# Fitting a minibinder to a DUF86 protein

How can a small helical protein cover a greasy patch surrounded by charges? Burying nonpolar side chains is favorable, but stripping water from a charged group is costly unless it finds a partner. This site on a DUF86 domain-containing protein from Cyanobacteriota poses that problem, with isoleucines and leucines lying among acidic and basic residues.

All structures and binding outcomes here are computed, not measured.

Target sequence: MERDKQSILDIVDSIHLIFEYLQSTNWENFEQNTKDQDAVIRRLTIIGEATKRLSHEFRSRNPEIPWRKMAGLRDIIVHEYDDLKLDIIRQIIEVELPAVLQSLQPLLPPPPENQSND

Starting binder, 69 residues: MTAEERHHALADRLVAEVAREGATPEETREVRRMMGGMIDMFGDTLPAAKLEDIFRRVVEGWRRKAAAR

Each candidate makes replacements in the baseline, the best binder so far.

## Met41His

Binder Met41, in helix 2, lies against target Lys69, Leu73, Ile76, Ile92 and Glu96, with a backbone hydrogen bond to Lys69. Would you expect Met41His to help the binder engage?

Prediction: No, it should greatly hinder engagement. No reliable bound arrangement emerges. The polar imidazole ring probably suits this largely nonpolar pocket poorly.

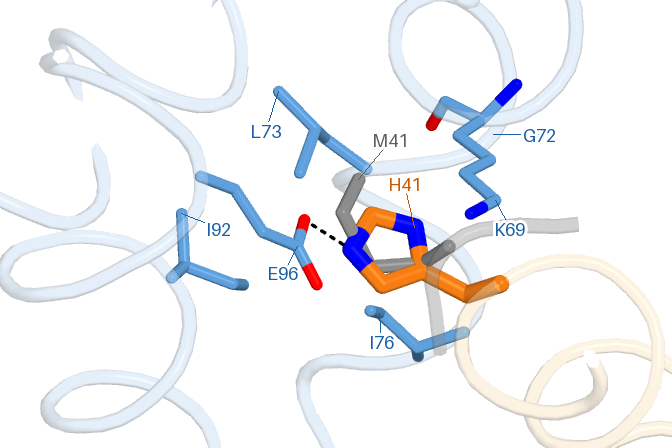
Met41His, with the old side chain gray, the new one orange, and target residues including Leu73, Ile76 and Ile92 blue. In every panel, a dashed line is a polar contact in that particular model; a bond that most other predictions lack is treated as absent in the text.

## Arg33Asp/Met34Phe/Met38Leu

In binder helix 2, Arg33 forms a salt bridge and hydrogen bond with target Asp75, Met34 grazes target Asp75 and Ile77, and Met38 meets target Ile76. Is this candidate predicted to gain or lose affinity?

Prediction: Neither; computed affinity is about unchanged, and the baseline stays. Asp33 has no lasting partner, Phe34 reaches target Ile76, His79, Tyr81 and Ile88, and Leu38 meets that same Ile88. Added packing may offset the lost salt bridge.

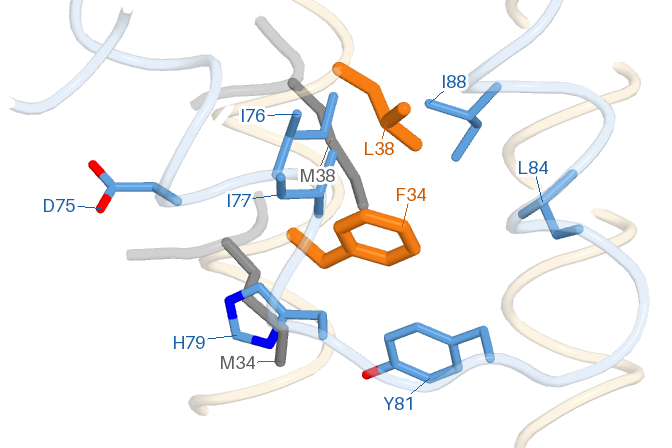
Met34Phe and Met38Leu with target Ile76, His79, Tyr81 and Ile88.

## Phe42Arg/Glu60Ile

Binder Phe42, in helix 2, nestles among target Ile76, Ile88, Gln91, Ile92 and Glu96, while Glu60 in binder helix 3 makes no consistent contact. Does Phe42Arg/Glu60Ile hurt modelled binding?

Prediction: Yes, it is expected to hurt badly, leaving the complex uncertain. Putting a charge among isoleucines is the likelier cause, although neither replacement is tested alone.

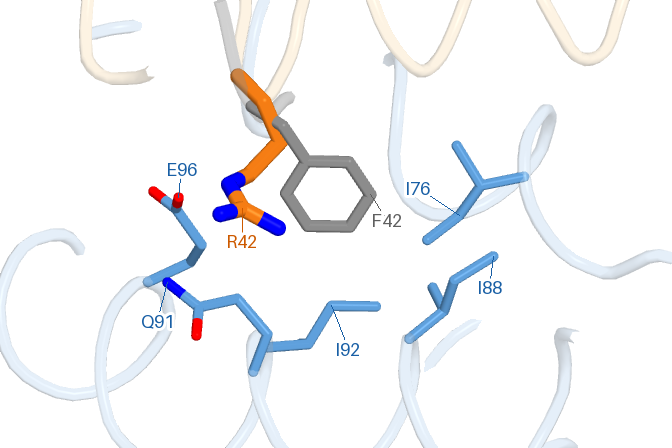
Phe42Arg with target Ile76, Ile88 and Ile92.

## Asp44Met/Val58Glu

Asp44, in the binder's loop, forms a salt bridge with target Lys69 but sits near the like charge of target Glu96. Binder Val58, in helix 3, has no regular partner. Is the interaction likely to be reinforced by Asp44Met/Val58Glu?

Prediction: No, it is likely undermined, and the binder cannot be placed reliably. Either the missing salt bridge or the added charge on helix 3 could be responsible.

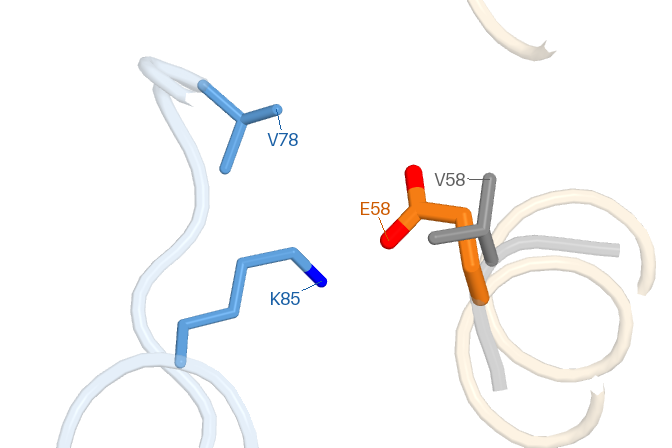
Val58Glu with target Val78 and Lys85.

## Thr45Lys

Binder loop residue Thr45 rests on target Glu96 and hydrogen-bonds to it. Would Thr45Lys be expected to bind less well than the baseline?

Prediction: Yes, less well, with no dependable modelled complex. Lysine might seem a match for glutamate, but it may be too long here, or be repelled by target Lys69.

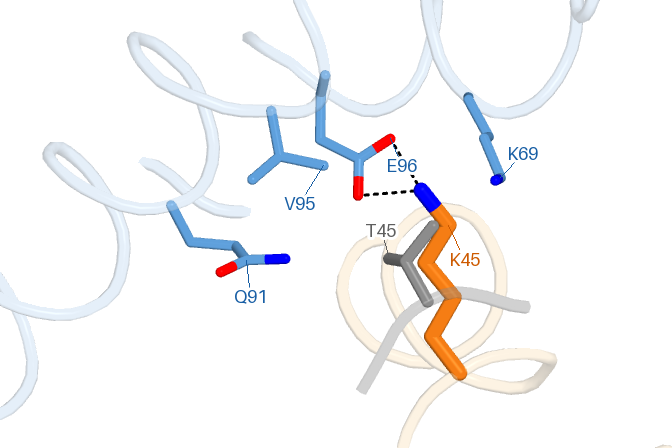
Thr45Lys with target Lys69, Val95 and Glu96.

## Met41Phe/Leu46Met

Binder Met41 occupies the pocket around target Leu73, and binder loop residue Leu46 touches target Gln91. Would you expect Met41Phe/Leu46Met to help engagement?

Prediction: Yes, it should help, and this becomes the baseline. Both positions keep their partners. Binder Thr45 and Lys50 gain hydrogen bonds to target Lys69 and Gln91, respectively, while binder Asp44 loses its salt bridge and its like-charge neighbor. The ring may fill the pocket more fully, though Met46 could also contribute.

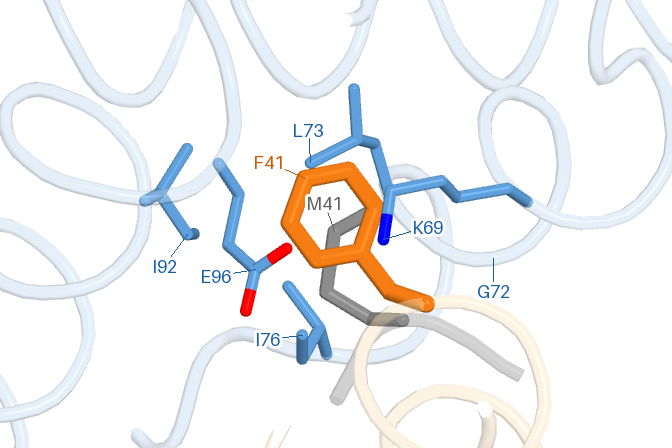
Met41Phe with target Lys69, Leu73, Ile76 and Ile92.

## Glu4Lys/Phe41Tyr/Phe42Tyr

Glu4, in binder helix 1, pairs with target Arg68, while binder Phe41 and Phe42 cover the nonpolar patch. Is Glu4Lys/Phe41Tyr/Phe42Tyr predicted to gain or lose affinity?

Prediction: It loses much of its computed affinity, and no trustworthy docking results. Buried hydroxyls and repulsion from target Arg68 are both plausible causes.

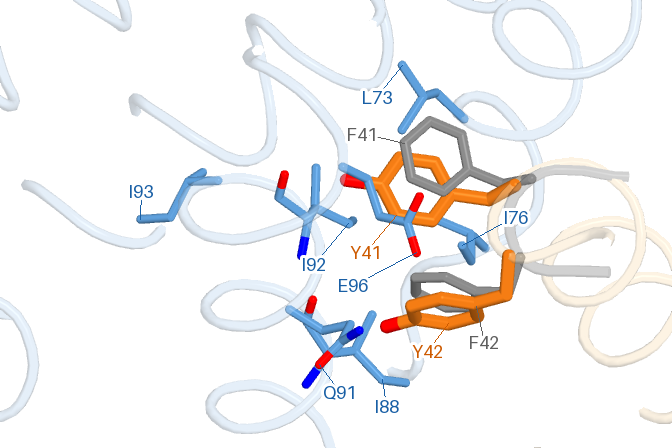
Phe41Tyr and Phe42Tyr laid onto the baseline's pose, with target Leu73, Ile76, Ile88 and Ile92.

## Glu4Met/Arg33Gln/Asp40Ser

Binder Glu4 and Asp40, the latter in helix 2, form salt bridges with target Arg68, as binder Arg33 does with target Asp75. Does neutralizing these binder residues hurt modelled binding?

Prediction: Yes, the expected loss is large. None of the new side chains holds a contact, and binder Phe41 and Phe42 slip off target Ile92. The charge pairs may steady the core, and a new one between binder Arg64 and target Asp83 apparently cannot compensate.

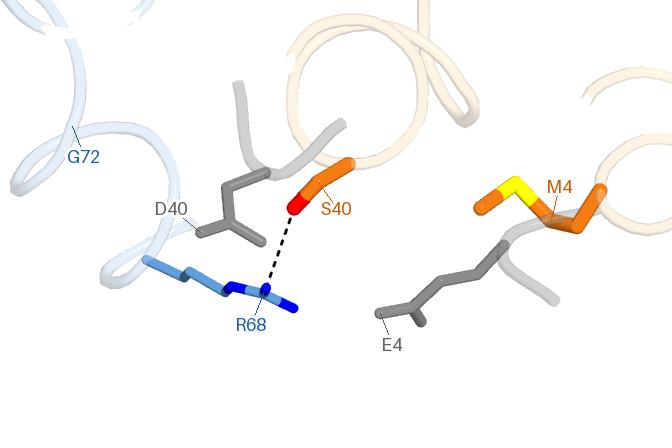
Asp40Ser and Glu4Met with target Arg68 and Gly72.

## Phe41Met/Lys65Arg

Binder Phe41 sits in the pocket, and Lys65 in binder helix 3 forms a salt bridge with target Glu80. Is Phe41Met/Lys65Arg likely to reinforce the interaction?

Prediction: No, it likely undermines it. Met41 misses target Ile92, while Arg65 still touches target Glu80 but trades the salt bridge for a hydrogen bond to target Tyr81. Either change might account for the decline.

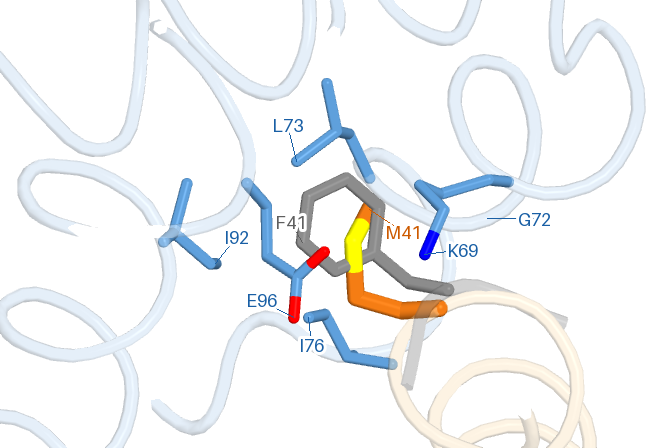
Phe41Met with target Leu73, Ile76 and Ile92.

## Met34Phe

Binder Met34 now leans on target Val78. Would Met34Phe alone be expected to bind less well than the baseline?

Prediction: Yes, predicted binding is weaker. Phe34 again reaches target Ile76, His79, Tyr81 and Ile88, but binder Arg33 loses its polar bonds to target Asp75 and approaches the target's positive Arg74. The ring seems to win its contacts at a neighbor's expense.

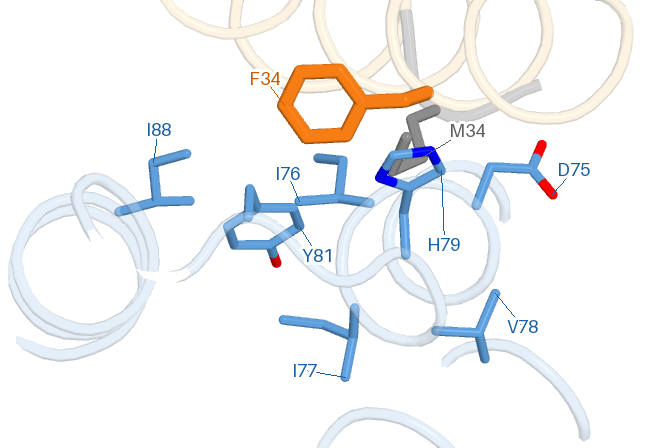
Met34Phe with target Val78, His79, Tyr81 and Ile88.

## Gly37Trp

Gly37, in binder helix 2, only skims target Gly72, Asp75 and Ile76. Would you expect Gly37Trp to help engagement?

Prediction: No, it should hinder it severely. Trp37 hydrogen-bonds to the target's Gly72 backbone and lies against its Asp75, Ile76 and Ile88. However, binder Glu4 loses its bridge to target Arg68, and binder Arg33 loosens from target Asp75. The bulky indole may not fit this baseline without disturbing the rim.

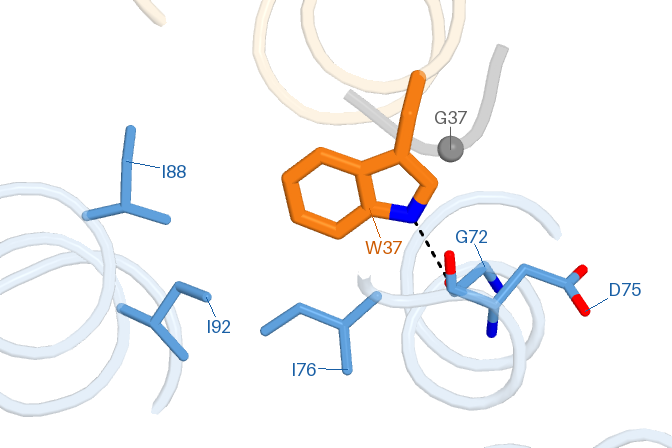
Gly37Trp with target Gly72, Asp75, Ile76 and Ile88.

## Gly37Trp/Phe41Met/Lys65Arg

In the binder, Gly37 skims the target, Phe41 fills the pocket, and Lys65 pairs with target Glu80. Is this combination predicted to gain or lose affinity?

Prediction: It gains computed affinity and becomes the baseline, although Gly37Trp and Phe41Met/Lys65Arg each lose separately. The binder shifts: Trp37 meets target Asp75, Ile76 and His79, Met41 adds target Gly72 within the pocket, and Arg65 merely brushes target Asp82. Binder Glu30 and Met34 reach target His79 as binder Arg33 leaves target Asp75. Flexible methionine may accommodate the tryptophan one turn away better than rigid phenylalanine does, though a role for Arg65 is not excluded.

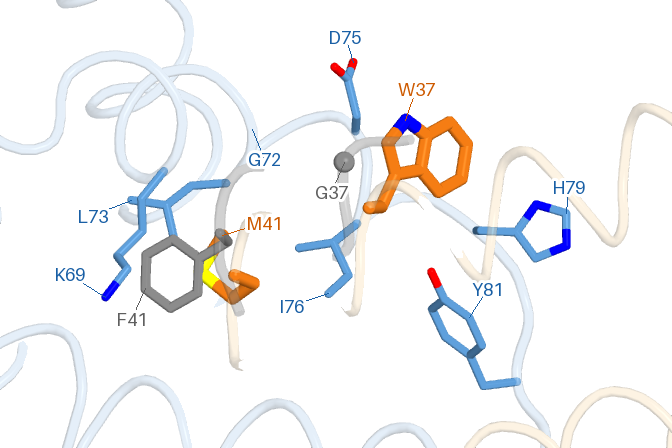
Phe41Met and Gly37Trp with target Gly72, Leu73, Asp75, Ile76 and His79.

## Met34Leu/Phe42Leu/Met46Glu

Binder Met34 touches target His79 and Tyr81, binder Phe42 covers the isoleucine cluster, and binder Met46 meets target Gln91. Does Met34Leu/Phe42Leu/Met46Glu hurt modelled binding?

Prediction: Yes, predicted binding falls sharply, with no convincing complex. Leucine may underfill the space at position 42, and Glu46 may be repelled by target Glu96, but the effects cannot be separated.

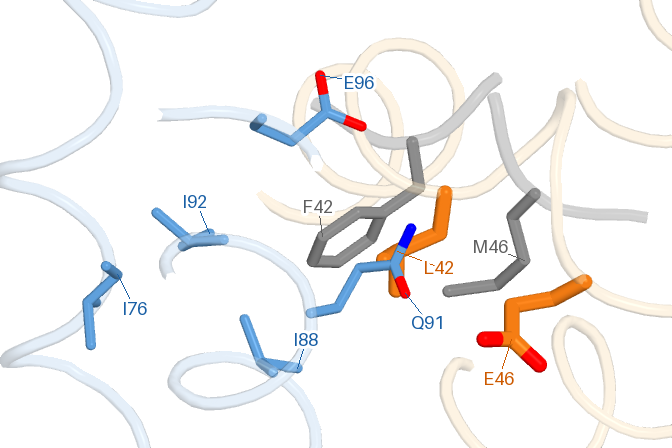
Phe42Leu and Met46Glu with target Ile88, Gln91, Ile92 and Glu96.

## Met34Gln/Trp37Leu/Met41Phe

Binder Met34 and Trp37 share target His79, Trp37 also covers target Asp75 and Ile76, and binder Met41 holds the pocket. Are these replacements likely to reinforce the interaction?

Prediction: No, it is likely much weakened. Phe41 recovers its earlier contacts, but Gln34 keeps only target Tyr81, Leu37 keeps only target Asp75, and binder Glu4 loses its salt bridge. Leucine probably cannot replace the indole's broad surface, though the other replacements may matter too.

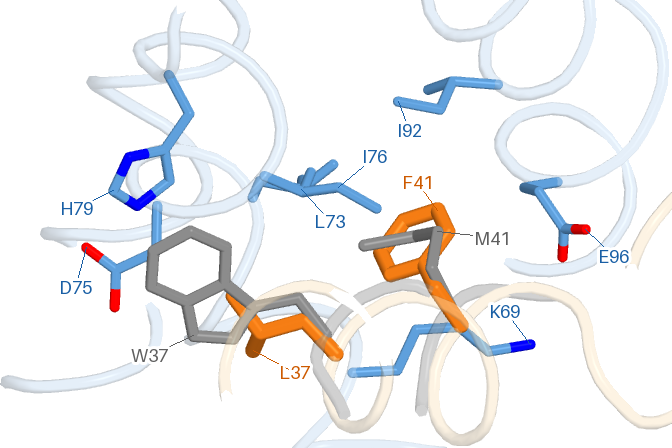
Met41Phe and Trp37Leu with target Leu73, Asp75, Ile76 and His79.

## Ile54Asn

Ile54, in binder helix 3, rests against target Leu84. Would Ile54Asn be expected to bind less well than the baseline?

Prediction: No, it is predicted to bind better and is carried forward. Asn54 still touches target Leu84. Binder Arg57 and Trp37 gain hydrogen bonds to the target backbone at Asp83 and Gly72, respectively, and Trp37 reaches target Ile88, while binder Glu30 and Met34 release target His79. The helices may settle more favorably, but asparagine's own contact does not explain the gain.

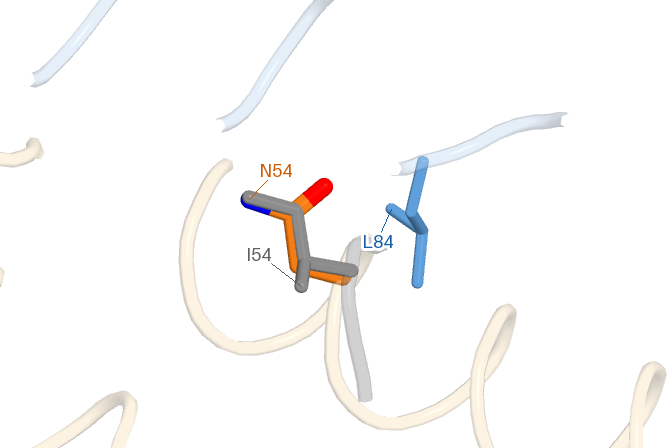
Ile54Asn with target Leu84.

## Met34Phe/Trp37Gly/Arg65Lys

Binder Met34 touches target Tyr81, binder Trp37 spans target Gly72, Asp75, Ile76 and Ile88, and binder Arg65 hydrogen-bonds to the target's Glu80 backbone. Would you expect Met34Phe/Trp37Gly/Arg65Lys to help engagement?

Prediction: No, it should hinder it greatly. Phe34 makes its familiar contacts, but Gly37 and Lys65 scarcely reach the target. A ring at position 34 apparently cannot make up for those losses.

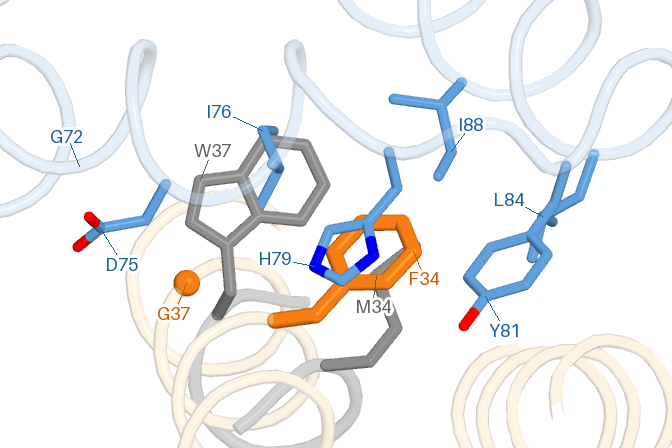
Met34Phe and Trp37Gly with target Gly72, Asp75, Ile76, Tyr81 and Ile88.

## What this target wants

The best design is the Ile54Asn candidate, which carries Gly37Trp/Leu46Met/Ile54Asn/Lys65Arg relative to the start and is predicted to bind far better.

Final sequence: MTAEERHHALADRLVAEVAREGATPEETREVRRMMGWMIDMFGDTMPAAKLEDNFRRVVEGWRRRAAAR

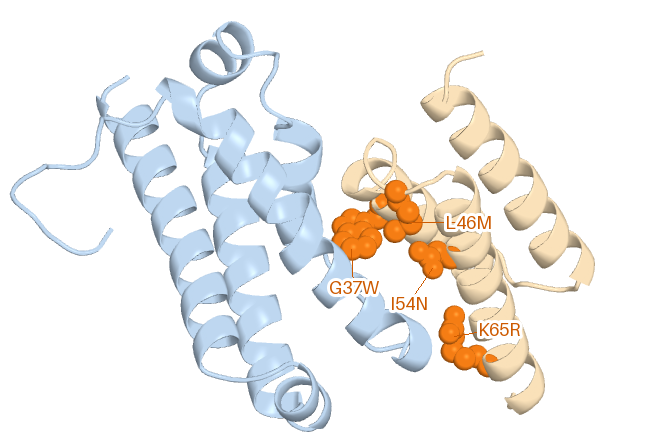
The final complex, with the target pale blue, the binder pale orange, and side chains that differ from the start as orange spheres.

The predictions favor a nonpolar core on binder helix 2, with Trp37, Met41 and Phe42 covering target Leu73, Ile76, Ile88 and Ile92. Binder positions 37 and 41 appear coupled, since tryptophan helps only alongside Met41 and Arg65, whereas glycine fares better with Phe41 and Lys65.

Around that core, they favor complementary polar groups: binder Asp40 and Asp44 facing target Arg68 and Lys69, binder Thr45 facing target Glu96, and binder Arg57 and Arg64 facing target Asp87 and Asp83. Beside target Leu84, binder position 54 prefers asparagine to isoleucine.

They disfavor polar or charged side chains at binder positions 41 and 42, lysine at 45, phenylalanine at 34, and wholesale removal of the rim's salt bridges, although several of these lessons rest on combined replacements.